# Gripping the edge of a thioredoxin fold

An exposed β-strand edge poses a double problem: its backbone needs precisely placed hydrogen-bond partners, while the greasy side chains around it need covering without stranding nearby charges. Our target, a thioredoxin domain-containing protein from Psychrobacter sp., offers such an edge beside a helix, and the binder is a 70-residue miniprotein. All structures and effects here are computed, and none has been confirmed by experiment.

Target sequence: MSEQNFHLVCPHCQATNRVPAERLSAAPNCGKCSQPLLTGKPHELNAQTVNKVIKKNEVLTIVDFWASWCQPCLMMAPEFKTAAGQLPHVVFAKVQSDKYEQAAAP

Starting binder: MKFEIEEIKIEGKTEKIFVIRYEGIVIYFVYDPKRKVLFIDFNKSSPFKEENRSYIREMVLVIVEYALSQ

Structure prediction before any mutation:
């Protein structure tokens, strides 16, 4: 039986949504703001929103910590976006670490 | 394509740190399976060249598949 539910934080309004497993591939919308929960694009996060996503998301979430001075990070940005489009059932997120020190990757 | 993934064990740390290598390209990533969160730090990667873009994208896809299999 396919009863599993997954919590997802809306990238637009930050509401936590409960999404049945079978609907993850069916373009689920946020129950609060009606915008898409899974967009096929990397989501721009800040220190507060990345912390909520890490704590609440129950779908695999990939976080790219990048900095404006980091040439490999800048070169990778288009490829990260392309990968997000190829894996719309996975949450891709970006955090600019030179602005959000407390959200930097370990 | 033959991708090499190796876990780097660091005593006293609870995070799992990994390296993936392909064709001289090295990417480090951290995976927390409890939270299902994958961190990629491209600042620690080997220098990227324009001709390697497609390899780097494939390495990201391989990293995701690895995390999903854990």
């Amino acid at each position: 039986m396919s009863e599993q539910n997954f919590h997802l934080v809306c990238p637009h309004c930050q509401a936590t949504n409960r999404v049945p497993a079978e609907r993850l591939s069916a373009a689920p919308n946020c129950g609060k703001c009606s915008q898409p929960l899974l967009t096929g694009k990397p989501h721009e996060l800040n220190a507060q929103t990345v912390n909520k996503v890490i704590k609440k998301n129950e779908v695999l979430t990939i976080v790219d910590f990048w900095a404006s001075w980091c040439q490999p990070c800048l070169m990778m940005a288009p490829e990260f976006k392309t990968a997000a489009g190829q894996l719309p059932h996975v949450v891709f997120a970006k955090v600019q670490s030179d602005k959000y020190e407390q959200a930097a990757a370990p | 394509m033959k991708f090499e993934i190796e876990e780097i064990k660091i005593e006293g740390k609870t995070e799992k740190i990994f390296v993936i290598r392909y064709e001289g390209i090295v990417i480090y990533f951290v995976y927390d399976p409890k939270r299902k969160v994958l961190f990629i730090d491209f600042n620690k990667s080997s220098p990227f060249k324009e001709e390697n873009r497609s390899y780097i994208r494939e390495m990201v896809l391989v990293i995701v598949e690895y995390a999903l299999s854990q």

At the start, the binder's fourth strand (K36 to I40) pairs with the target's backbone at T61 and V63. A binder loop sets F42 and F48 against target M76, and the binder's helix runs from target E79 across L87 to L60. Each round applies its swaps to the running best.

## Round 1: R57Y/L61V

In terms of predicted binding, R57Y/L61V is neither a gain nor a loss relative to the starting design. On the binder's helix, Y57 gives up arginine's salt bridge to target E79 but reaches A83 and Q86. The shorter V61 leaves target L87 and only grazes A83. These effects may cancel, and the starting design stays.

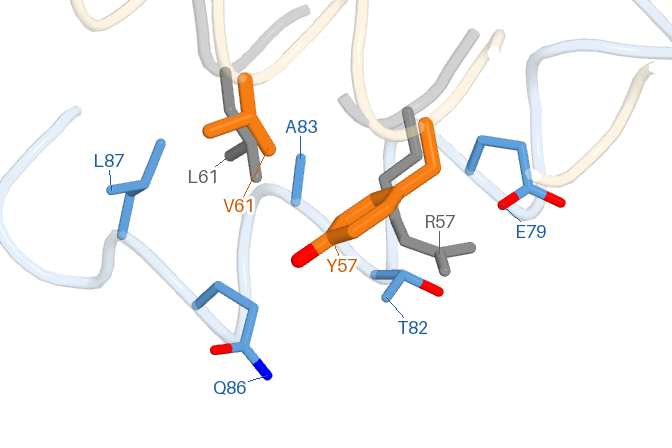
R57Y/L61V near target E79, A83 and L87, with old side chains in gray, new ones in orange and the target in blue. The close-ups each come from a single predicted structure, whose polar contacts are dashed; some don't hold up in repeat predictions, and the text doesn't count them.

## Round 2: R35M/V37A

Within the binder, the R35M/V37A change greatly increases predicted affinity. Both positions, in a loop and the pairing strand respectively, still touch target I54. The difference shows further along, where binder I40 trades target I62 for D64, M76 and F80. The strand may be seating better, though neither swap can be credited alone. This becomes the running best.

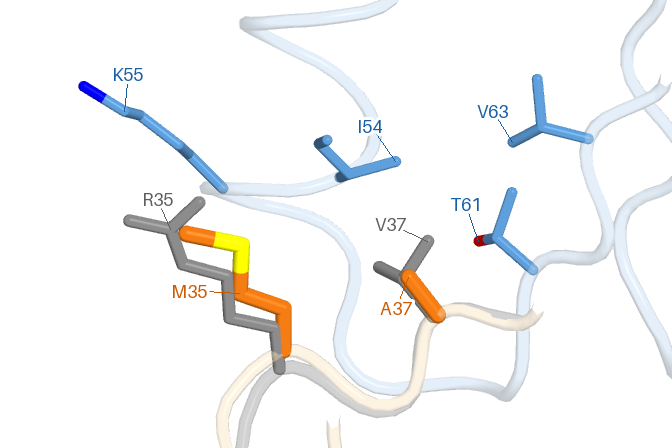
R35M/V37A beside target I54, K55, T61 and V63.

## Round 3: I56R/R57D

The I56R/R57D variant looks like a far worse binder than the running best in the prediction. The salt bridge to target E79 moves from helix position 57 to 56. That leaves an acidic D57 against E79 and a charged R56 against hydrophobic M76, both plausibly costly. Binder I40 also loses target D64 and M76.

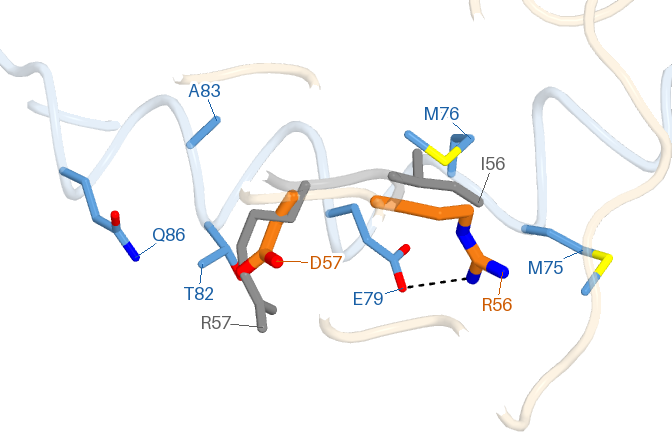
I56R/R57D facing target M76, E79 and T82.

## Round 4: N43M/L68M

Predicted binding verdict, N43M/L68M in the binder: much worsened. Loop residue N43 has no lasting contact, whereas M43 meets target F65, W66, W69, C70 and C73. But at the helix's end, M68 keeps target L60 and drops V90, and binder I40 leaves D64, M76 and F80. The new loop contacts apparently cannot compensate.

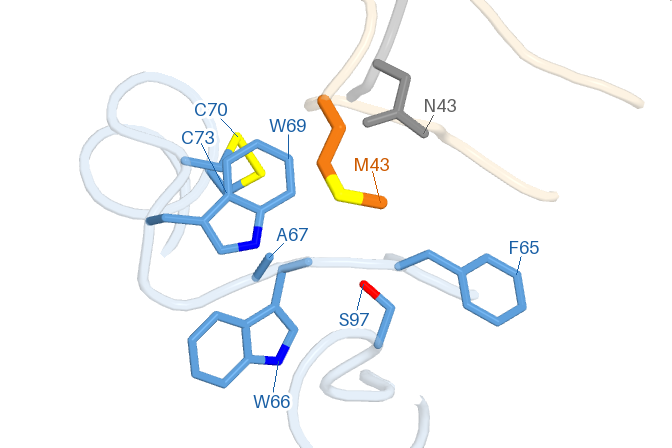
N43M near target W66, W69 and C70, with the old binder laid onto the new pose.

## Round 5: R53K/R57Y

For predicted binding, R53K/R57Y is a large step backward from the running best. K53 keeps the salt bridge to target E79 but loses arginine's packing and backbone hydrogen bond with M75. Y57 gives up its own bridge while adding target A83. Binder I40 again leaves D64, M76 and F80, so the cost may extend beyond the helix.

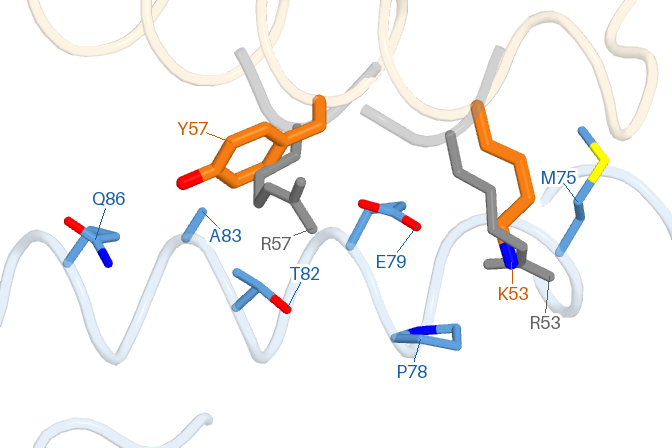
R53K/R57Y around target M75, E79 and A83.

## Round 6: P47V/L68M

The binder's P47V/L68M change sharply decreases its computed affinity. Loop residue P47 only brushes target Q71, and V47 makes no consistent contact. M68 again loses target V90, and binder I40 slips from the same patch. Two large losses now share L68M, suggesting that branched leucine fits here better than flexible methionine, although the swap is never tested alone.

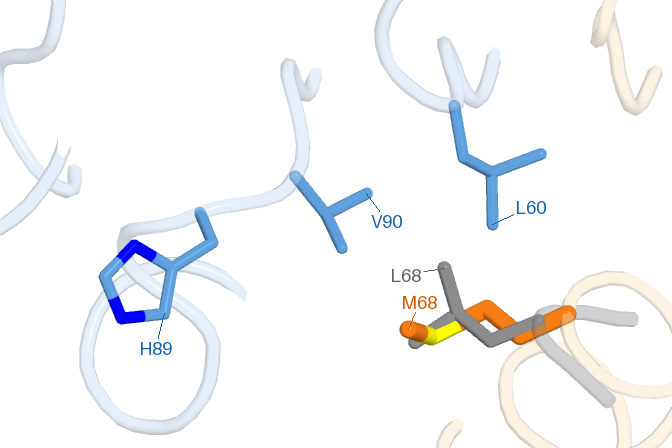
L68M beside target L60, H89 and V90.

## Round 7: N43Q/E50T

The N43Q/E50T variant is predicted to bind neither better nor worse than the running best. Both sit in the loop: position 43 stays clear of the target, and position 50 still only skims M75. Binder R53 loses its links to target M75 and its bridge to E79 without evident cost. The swaps are not kept.

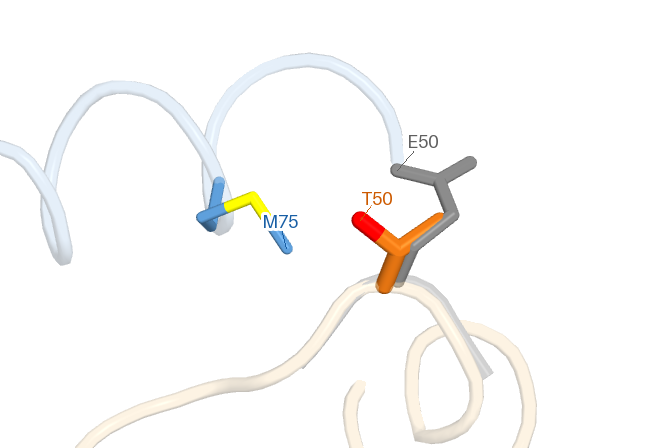
E50T next to target M75.

## Round 8: F29Y/N43D

Computed verdict on binding, F29Y/N43D in the binder: worsened. On the third strand, Y29 loses phenylalanine's faint touch on target I62. D43 reaches target W69 and C70, largely nonpolar company for a carboxylate. Despite new hydrogen bonds from the pairing strand, binder I40 again loses D64, M76 and F80.

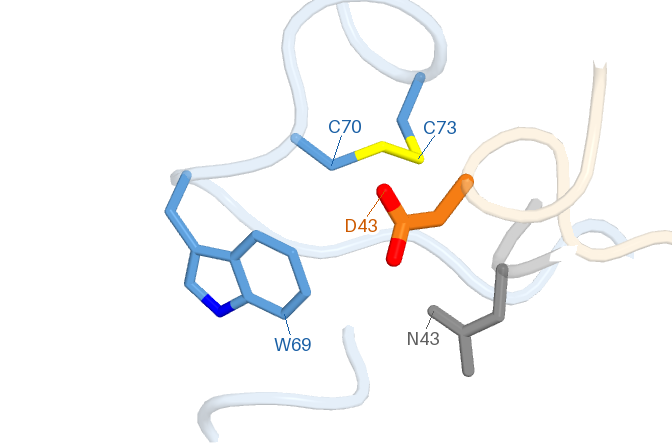
N43D near target W69, C70 and C73, with the old binder laid onto the new pose.

## Round 9: M35N/F42Y

In terms of modelled binding, M35N/F42Y is an improvement over the running best. N35 touches target I54 as methionine did. In the loop, Y42 loses target C70, keeps D64, P72, C73 and M76, and adds a hydrogen bond to D64. A hydroxyl suits an acid bordering a greasy patch, making tyrosine the likelier, though unproven, contributor. Both swaps are carried forward.

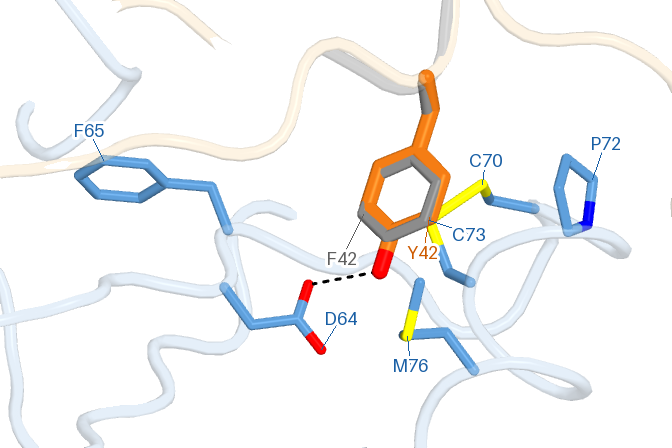
F42Y among target D64, P72, C73 and M76.

## Round 10: P47I/I63A

Within the binder, P47I/I63A leaves expected affinity essentially unaltered. I47 only grazes target Q71, and helix position 63 has no regular target contact before or after. Binder F48 gains a hydrogen bond to Q71 while I40 loses its bond to target V63, perhaps an even trade. The running best stands.

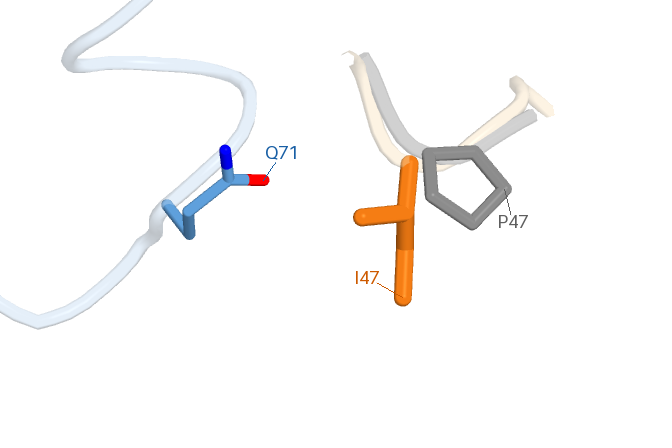
P47I beside target Q71.

## Round 11: I56L/L61I

In the model, I56L/L61I looks like neither a better nor a worse binder than the running best. L56 adds target M75 to M76 and E79, while I61 keeps A83, Q86 and L87. Exchanging these isomers preserves the helix's hydrophobic face, which probably explains the tie. Neither is kept.

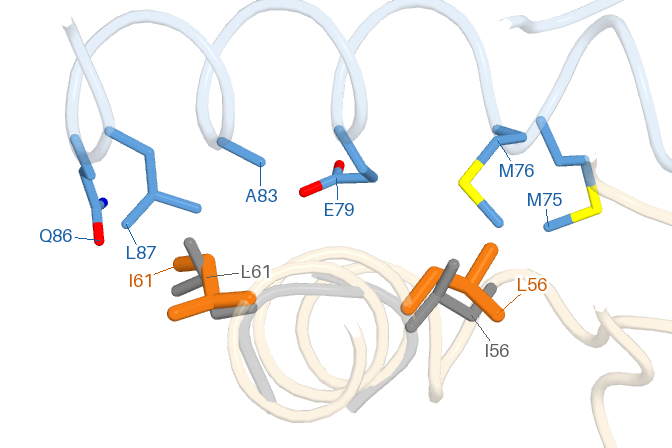
I56L/L61I along target M75, M76, A83 and L87.

## Round 12: K36N/L38V

Predicted binding verdict, K36N/L38V in the binder: worsened. Both strand residues keep their backbone hydrogen bonds, and their contacts with target L60 and I62 respectively. Shorter side chains may fill this space less well: binder I40 loses its bond to target V63 and its packing with D64 and F80.

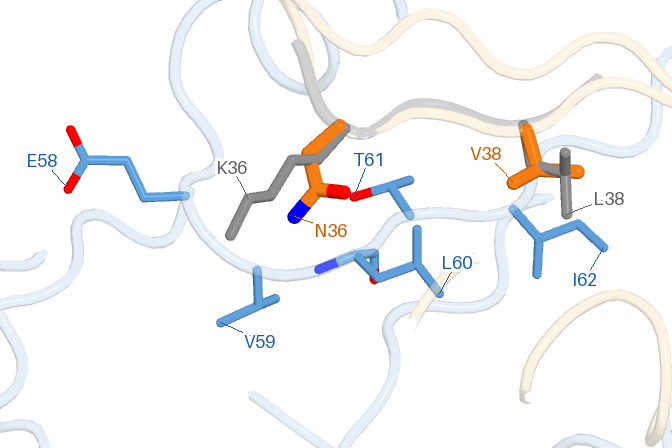
K36N/L38V against target L60, T61 and I62.

## Round 13: N35K/L61K

For computed binding, N35K/L61K is neither a gain nor a loss. K35 still touches target I54. K61 keeps target A83, Q86 and L87 and adds a hydrogen bond to Q86, so lysine's hydrocarbon stem seems able to stand in for leucine. The running best is unchanged.

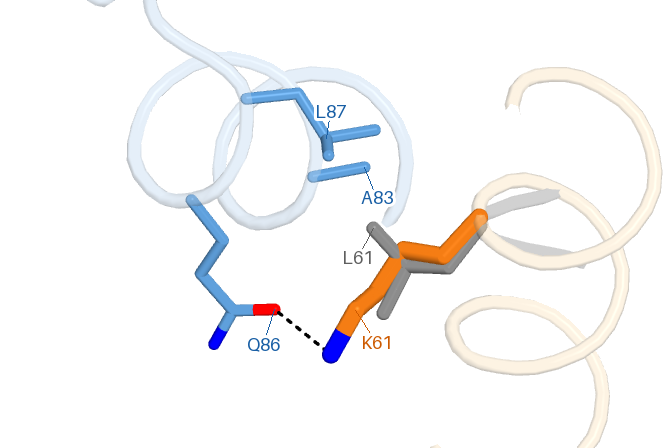
L61K beside target A83, Q86 and L87.

## Round 14: N35D/A37V

The binder's N35D/A37V change does not appreciably alter predicted affinity and is not kept. D35 stays on target I54, while V37 touches both I54 and T61. Since valine returns without clear penalty, alanine's small size is not an established explanation for round 2. Losing R35 may have mattered, but the contacts cannot settle it.

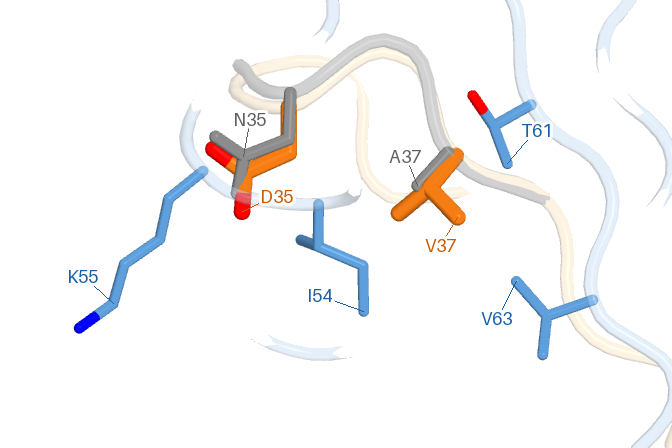
N35D/A37V near target I54, K55 and T61.

## Round 15: K36M/L38Y

The K36M/L38Y variant is predicted to be a far worse binder than the running best. M36 leaves target L60, which the bulky Y38 now touches along with I62. Both keep their backbone bonds, but binder I40 loses its V63 bond and D64 contact. The ring may be crowding the paired strands.

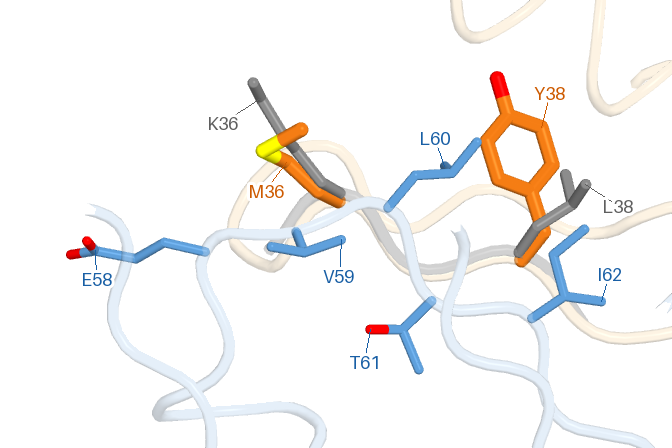
K36M/L38Y against target L60, T61 and I62.

## Round 16: R53M/L61Y

Modelled binding verdict, R53M/L61Y in the binder: steady. M53 still lies against target M75 and E79, without arginine's hydrogen bond or salt bridge, so those links look dispensable here. Y61 covers target A83, Q86 and L87 as leucine does. Neither swap is kept.

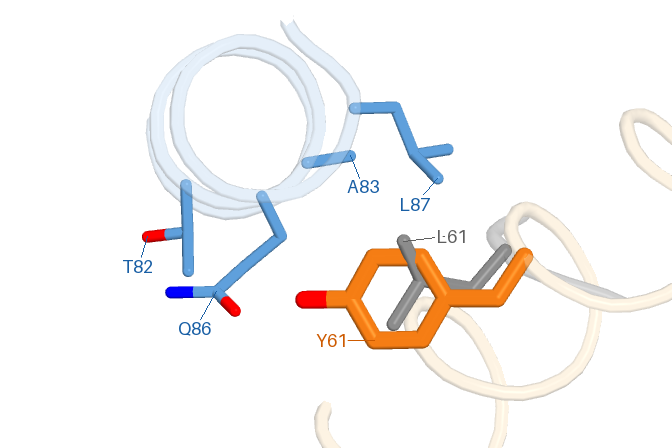
L61Y beside target A83, Q86 and L87.

## What this target wants

The overall best comes from round 9. It carries R35N/V37A/F42Y relative to the start and is predicted to bind far better, with a confidently modelled interface.

Final binder: MKFEIEEIKIEGKTEKIFVIRYEGIVIYFVYDPKNKALFIDYNKSSPFKEENRSYIREMVLVIVEYALSQ

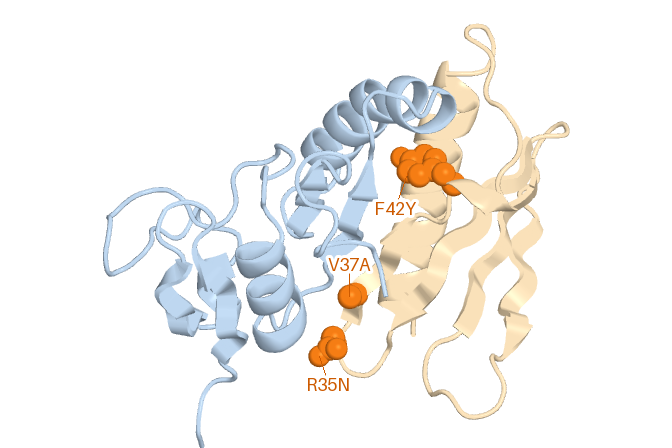
The final complex, with the target in pale blue, the binder in pale orange and side chains that differ from the start as orange spheres.

The predictions favor a binder strand paired with target T61 and V63, with K36 on L60, medium-sized L38 on I62, and F39 on I54, V63 and F65. Binder I40 should settle against target D64, M76 and F80. Every predicted setback loses its D64 contact, although that may be a symptom rather than a cause.

In the loop, they favor aromatics over target P72 and M76: F48, and Y42 with its hydrogen bond to D64. On the binder's helix, they favor an aliphatic residue at 56, arginine at 57 facing target E79, V64 against I62 and L87, and leucine at 68 covering L60 and V90. Binder positions 35 and 61 accept varied chemistry.

Because every swap came with a partner, the warnings are inferences. Avoid placing an acid against target E79, shortening or enlarging the 36/38 pair, combining R53K with R57Y, or using methionine at 68. Reaching for target W69 and C70 from binder position 43 brings extra contacts but no predicted gain.